# Designing a minibinder against 3-oxoacyl-ACP synthase

How can a small helical protein cover nonpolar side chains while also satisfying the charged and polar groups beside them? That is the problem posed by this site on 3-oxoacyl-ACP synthase from a Flavobacteriales bacterium.

Target sequence: MREPEHLKPAVHAACLRLLNERIRAAQAGLEQARESGTADTKSSAGDKHETARAMAQIELEKQGSVLRNLQEMDAVLLKIDPGKPVTRIAPGALLVTDQGLYYVATALGSMEIDGHTVHVISVQAPLLAAFAGLSAGDTATFRAKTYKLLQIC

Starting binder, 93 residues: SEVEEFLLELEHVLDYFENYSLAFIQQNLAEVLNNFANRIGIDFDFKQFVDAIDEEKLKKAINEIIDYAIDNKIDDEGELLKFVIEVMKRKSQ

Modelled complex:
């Protein structure tokens, strides 16, 4: 089995790729919403077109919000050096537990890296509140499940 | 199992509530719920229900679903999906 700390650069690179894909999709969606909203406002006729314009503006605001959140996630990832050993639960830590692998960075969910499932979570993840103050070798209970923290790397 | 994976996906959505917009949370939750239904072969669109639920009710709904599944040791995806639909419809009213 590969040493867990050697997995971090691959996990981090996958996180960057996934996030870039989501950002590009959100940018394209935002541009498409702007074009659709412009076309609707040039159509004639009354109250139905005012409602269509209002809904288009709401969608633009939602898509802008989503893009902004993805960009904030990207900024978090860019500040992390995945090659740096980490000994505490903090951004950049890979937590090896008896229940799975958790990469502390930003909330991107689960991914498969080199045959391993890795859960990518933020420092605010509810699971990490249960781990507060723990070191390698300690245990915590979260949602009726016991986790043994085997290694922080 | 599909139930355990789904519950983990819901936990990841709960991670968003501290720092992200309601629109981002709604979009990601609807995707998680729609994907769960699709993995079971059910074509159900949660988007309209999720989009009608405010932030506090969404957080409560997610925790209610997770607690229900754990407390009752639910291992049947169809049974859990039925409960998820019930909760989302109720919270959206």
């Amino acid at each position: 089995m590969r040493e867990p700390e050697h997995l971090k650069p691959a996990v981090h690179a996958a996180c960057l790729r996934l996030l870039n894909e989501r950002i590009r999709a959100a940018q394209a969606g935002l541009e498409q919403a702007r074009e659709s909203g412009t076309a609707d406002t040039k159509s004639s006729a009354g109250d139905k077109h005012e409602t269509a314009r209002a809904m288009a503006q709401i969608e633009l605001e939602k898509q802008g919000s989503v893009l902004r959140n993805l960009q904030e996630m990207d900024a978090v990832l860019l500040k992390i050096d995945p090659g740096k050993p980490v000994t505490r639960i903090a951004p950049g830590a890979l937590l090896v537990t008896d229940q799975g692998l958790y990469y502390v960075a930003t909330a991107l969910g689960s991914m498969e890296i080199d045959g391993h499932t890795v859960h990518v979570i933020s420092v605010q993840a509810p699971l990490l509140a249960a781990f507060a103050g723990l070191s390698a070798g300690d245990t915590a209970t979260f949602r009726a499940k016991t986790y043994k923290l085997l290694q922080i790397c | 199992s599909e139930v355990e994976e789904f519950l983990l996906e819901l936990e990841h959505v709960l991670d968003y509530f501290e720092n992200y917009s309601l629109a981002f949370i709604q979009q990601n939750l609807a995707e998680v719920l729609n994907n769960f239904a699709n993995r079971i072969g059910i074509d159900f669109d949660f988007k309209q229900f999720v989009d009608a639920i405010d932030e506090e009710k969404l957080k409560k709904a997610i925790n209610e679903i997770i607690d229900y599944a754990i407390d009752n040791k639910i291992d049947d995806e169809g049974e859990l999906l039925k409960f998820v639909i019930e909760v989302m419809k109720r919270k959206s009213q």

The site spans a helical face bearing Val66, Asn69, Leu70 and Met73, and strands and loops bearing Ala107, Ser122, Phe142 and Arg143. Every structure and effect reported here comes from computational prediction, not measurement.

1. Problem: Is the candidate with L8Q, E11R, I66R and D67N one I'd regret ordering? Solution: Probably; predicted binding gets far worse. In the starting design, binder Glu11 and Asp67 form salt bridges with target Arg143, and binder Ile66 rests against it. Binder Leu8 grazes target His119. The candidate has no reliable placement. Removing two acids and adding two arginines plausibly repels the target's arginine, but no single swap can be blamed.

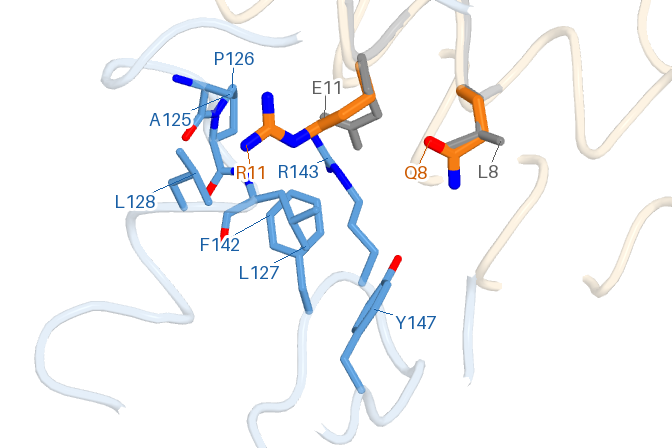
E11R and L8Q, laid onto the earlier pose, with old side chains gray, new ones orange and target residues, including Phe142 and Arg143, blue. In every panel, a dashed line is a polar contact in that particular model; the text goes by what most predictions agree on, which may be fewer bonds.

2. Problem: Does binding survive Y20W intact? Solution: Yes, it is predicted to stay about the same. Binder Tyr20, in a loop, lies against target Asn69 and Met73. Tryptophan keeps both, reaches target Leu70 and hydrogen-bonds to the backbone of target Ala107. Losses elsewhere may cancel these gains, including the bond from binder Tyr16 to that same backbone. The swap is not kept.

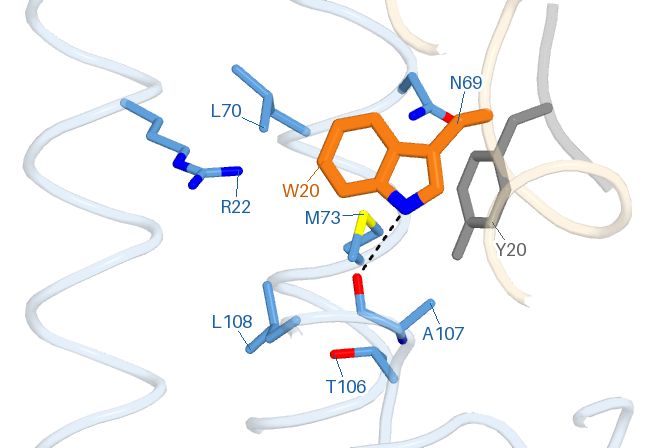
Y20W beside target Asn69, Leu70, Met73 and Ala107.

3. Problem: Does E11A enhance binding to the target? Solution: No, it reduces predicted binding. Glu11, on the binder's first helix, contacts target Phe142 and pairs with the charge of target Arg143. Alanine, short and neutral, holds neither, which likely explains the loss.

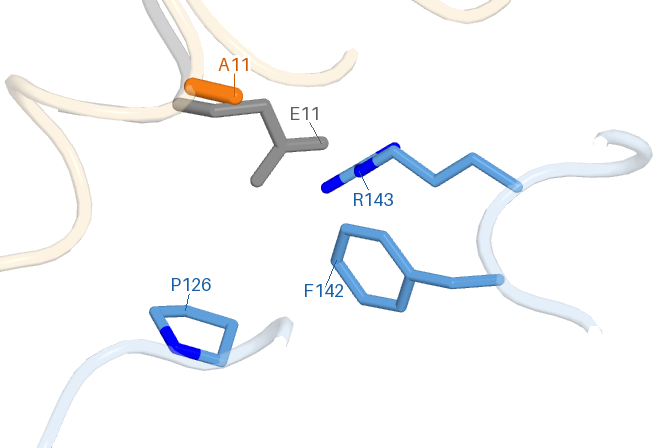
E11A with target Pro126, Phe142 and Arg143.

4. Problem: How does the E18S candidate bind compared with the running best? Solution: About equally in the prediction, and it is set aside. Binder loop residue Glu18 has no lasting contact with the target, and serine only brushes target Gln124, so little seems at stake.

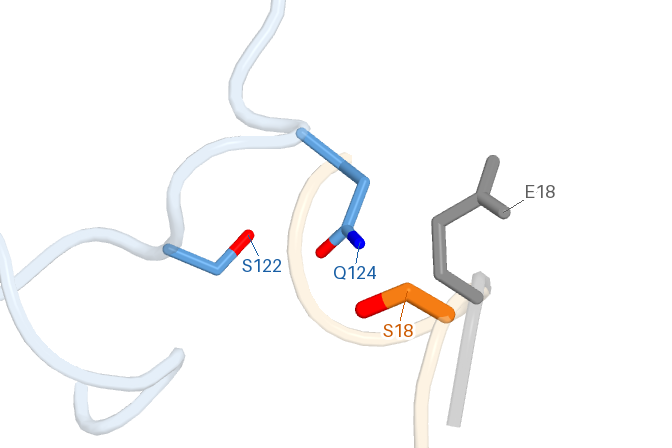
E18S near target Ser122 and Gln124, with the old binder laid onto the new pose.

5. Problem: How should D15L rank against the running best? Solution: Below it in predicted binding. Asp15, on the binder's first helix, sits among target Ala107, Ser122 and Ala125, hydrogen-bonding to the serine side chain and the backbone of the latter two. Leucine cannot make these bonds and retains only the contact with target Ala125. Binder Asn63 and Asp67 also lose their polar links to target Arg143, and new contacts elsewhere apparently fail to compensate.

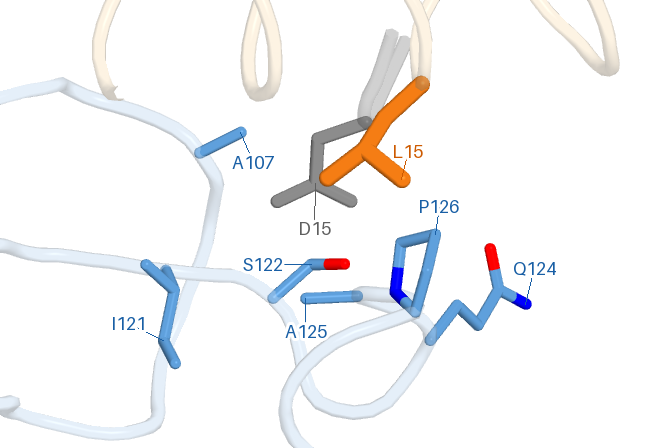
D15L among target Ala107, Ser122 and Ala125.

6. Problem: Which bin takes E11W: stronger binder, weaker binder or no change? Solution: Weaker, by a large predicted margin. The salt bridge from binder Glu11 to target Arg143 becomes impossible, and no dependable bound arrangement emerges. Since alanine costs less, tryptophan's bulk may add to the penalty of losing the charge.

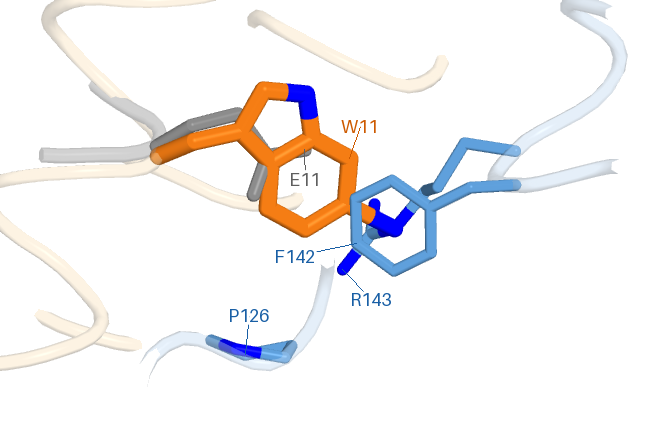
E11W with target Pro126, Phe142 and Arg143.

7. Problem: Would I regret ordering L14V? Solution: Probably; computed binding gets worse. Leu14, on the binder's first helix, lightly touches target Pro126 and Arg143, while valine reaches only the proline. Its shorter reach or lower helix propensity may matter, though such faint contacts leave the cause uncertain.

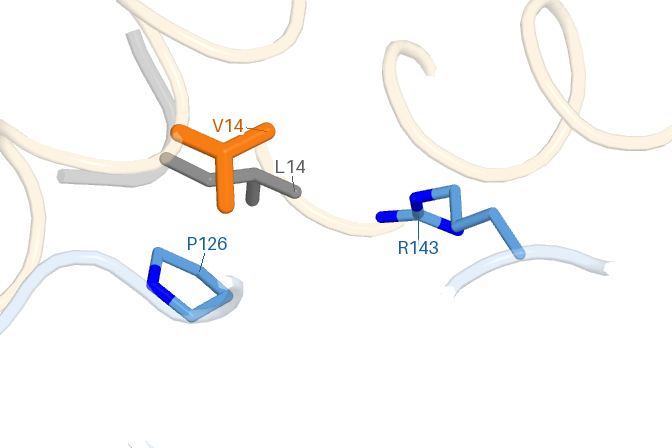
L14V near target Pro126 and Arg143.

8. Problem: Does binding survive E11I, F24Y, I66N and I70K together? Solution: No, it is predicted to weaken greatly, leaving the binder's placement uncertain. Beforehand, Phe24 on the binder's second helix covers target Val66, Asn69, Leu70 and Met73, and the other three residues meet target Arg143. Losing the glutamate is a likely contributor. A hydroxyl in a mostly nonpolar patch or a lysine beside arginine could also hurt, but neither is tested alone.

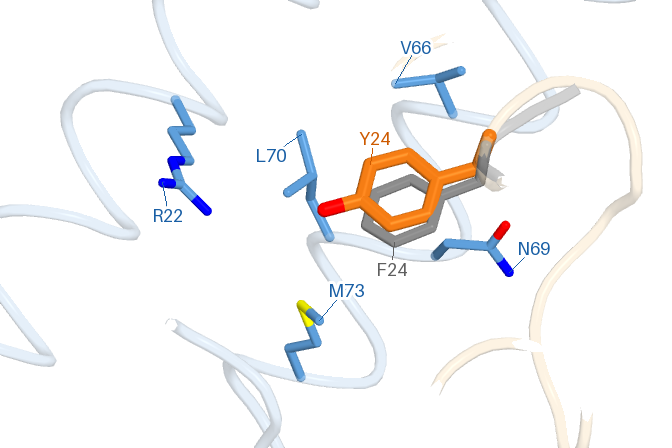
F24Y, laid onto the earlier pose, with target Val66, Asn69, Leu70 and Met73.

9. Problem: Does Y16L enhance binding to the target? Solution: Yes, predicted binding improves greatly, and this candidate becomes the running best. Tyr16, on the binder's first helix, presses against target Ala107 and hydrogen-bonds to its backbone. Leucine merely skims target Met73 and Ala107, so the contacts do not explain the gain. Perhaps a smaller, nonaromatic side chain lets the helix settle more comfortably.

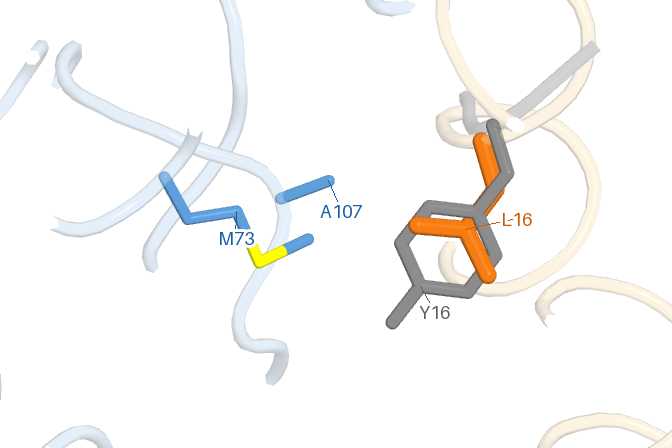
Y16L beside target Met73 and Ala107.

10. Problem: How does the candidate with E4D, E11D, Y20P and I42V bind compared with the running best? Solution: Far more weakly, as modelled. Binder Asp11 keeps the salt bridge to target Arg143, but binder Asn63 and Asp67 lose their bonds to it. Binder Pro20 gives up tyrosine's contact with target Met73 and hydrogen bond to target Thr106. Binder positions 4 and 42 make little or no contact. The shorter acid or rigid proline could be responsible; the effects cannot be separated.

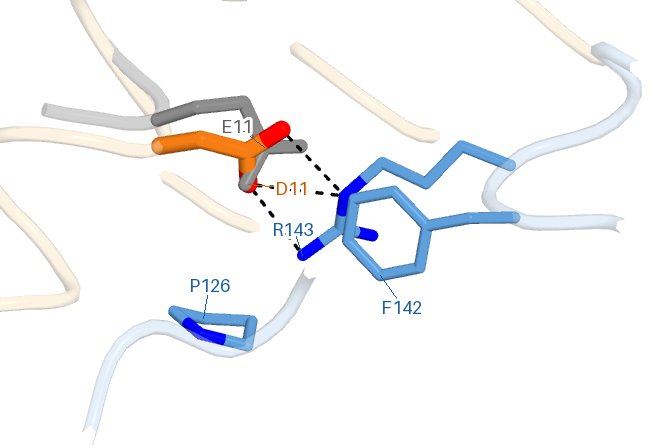
E11D with target Pro126, Phe142 and Arg143.

11. Problem: Where should E11R alone rank against the running best? Solution: Far below it in predicted binding, with no credible docked arrangement. A positive side chain replaces the acid paired with target Arg143, suggesting repulsion and perhaps crowding. This swap could be enough to account for the first candidate's result.

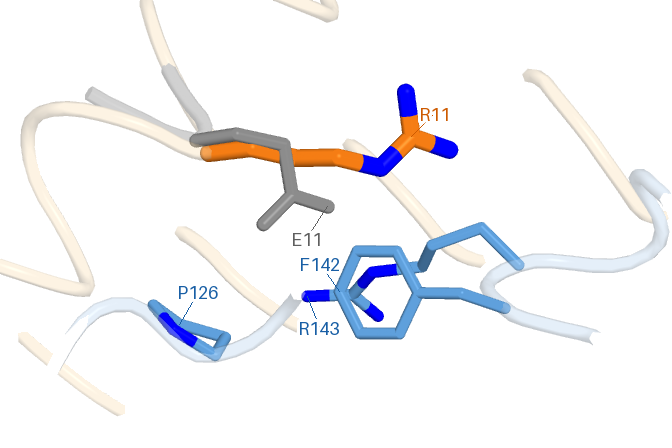
E11R, laid onto the earlier pose, with target Pro126, Phe142 and Arg143.

12. Problem: Does E5K sort as stronger, weaker or unchanged? Solution: Essentially unchanged in predicted binding, and it is not kept. Position 5 on the binder's first helix makes no persistent target contact with either side chain, which probably explains why this charge reversal is tolerated.

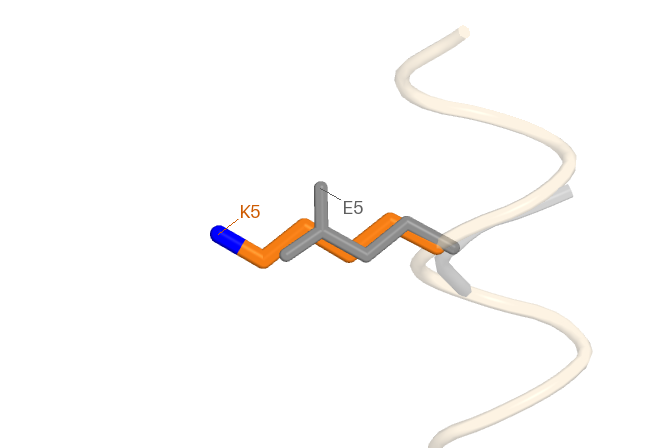
E5K, with no target residue close enough to draw.

13. Problem: Is L16F a swap I'd regret ordering? Solution: Probably; expected binding gets far worse. Phenylalanine leans on target Ala107 but loses leucine's light touch on target Met73. Both aromatic residues tried at binder position 16 trail leucine badly, suggesting that the ring itself fits poorly.

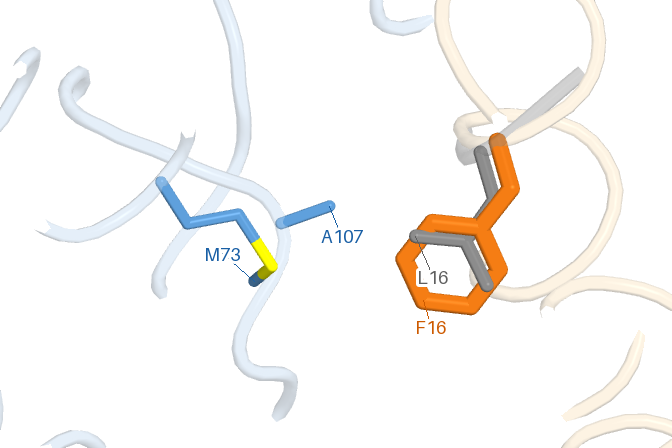
L16F beside target Met73 and Ala107.

14. Problem: Does binding come through L8H intact? Solution: Yes, computed binding is about level, and the running best stands. On the binder's first helix, His8 meets target His119 more fully than leucine does. Closer contact here does not seem sufficient for a gain.

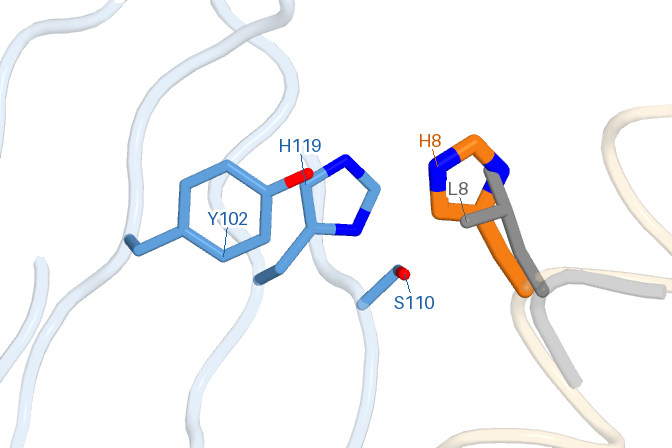
L8H near target Tyr102, Ser110 and His119.

15. Problem: Do H12A, A23F, I66E and I70E together enhance binding? Solution: No, they sharply reduce predicted binding. Both new glutamates, on the binder's fourth helix, form salt bridges with target Arg143, but binder Glu11 no longer nestles against it and binder Asn63 loses its hydrogen bond there. Binder Ala12 only grazes target Gly109, where histidine sits firmly, while binder position 23 still contacts target Lys62. Extra salt bridges evidently guarantee nothing, though no individual cause is isolated.

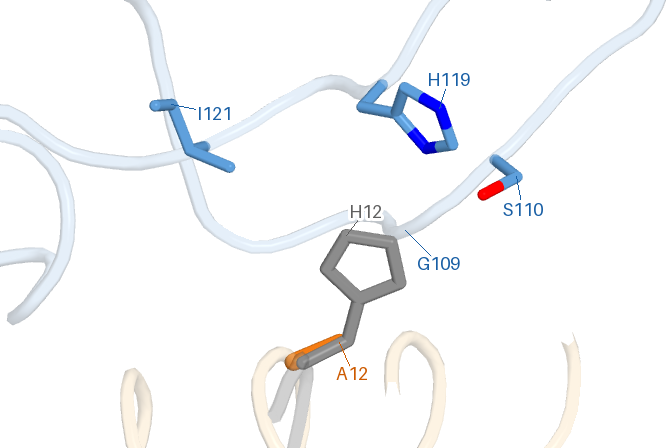
H12A with target Gly109, Ser110, His119 and Ile121.

16. Problem: How does the candidate with L8I, Y20T, V32A and V84A bind compared with the running best? Solution: More tightly, by prediction, so all four swaps are kept. Binder Ile8 rests against target His119, which leucine only brushes. Binder Thr20 retains target Asn69 but gives up target Met73 and Thr106. Binder positions 32 and 84 make no sustained target contact before or after. The credit belongs to the set, as the contacts single out no cause.

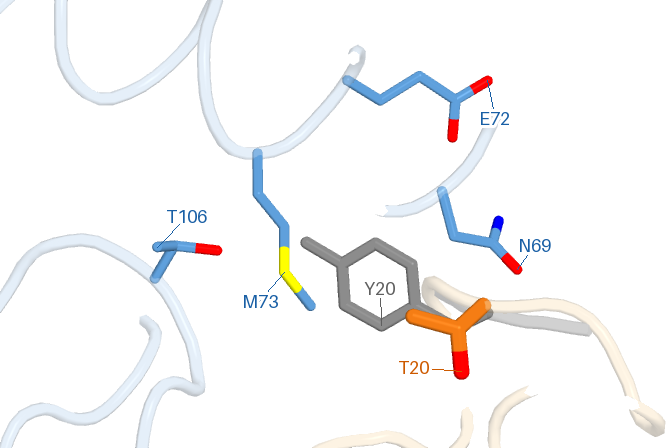
Y20T near target Asn69, Glu72, Met73 and Thr106.

The best design overall carries L8I, Y16L, Y20T, V32A and V84A. It is predicted to bind far better than the start, with a confidently modelled interface.

Final sequence: SEVEEFLIELEHVLDLFENTSLAFIQQNLAEALNNFANRIGIDFDFKQFVDAIDEEKLKKAINEIIDYAIDNKIDDEGELLKFAIEVMKRKSQ

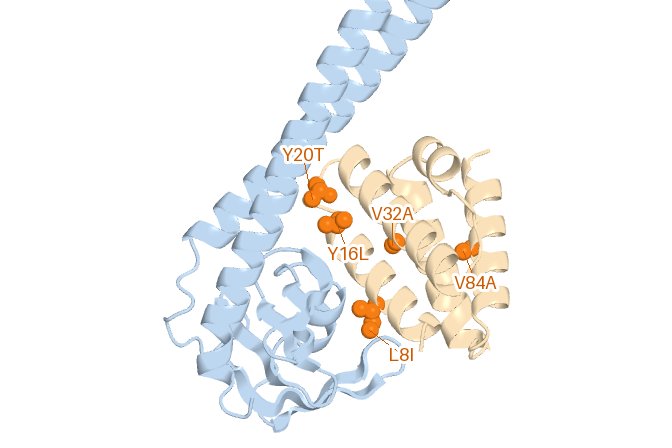
The final complex, with the target pale blue, the binder pale orange and side chains that differ from the start as orange spheres.

The predictions favor a binder with two well-placed acids: Glu11 against target Phe142 and Arg143, and Asp15 bonded to target Ser122 and Ala125. They also favor leucine at binder positions 14 and 16. In the best design, binder Asn63, Ile66, Asp67 and Ile70 surround target Arg143, binder Phe24 covers the target's largely nonpolar helical patch, and binder Ser21 bonds to target Asn69, although none of these binder residues is tested alone. Binder positions 5, 8, 18 and 20 allow some variation. The predicted liabilities in the binder are alanine, tryptophan or arginine at 11, loss of hydrogen bonding at 15, valine at 14 and an aromatic ring at 16.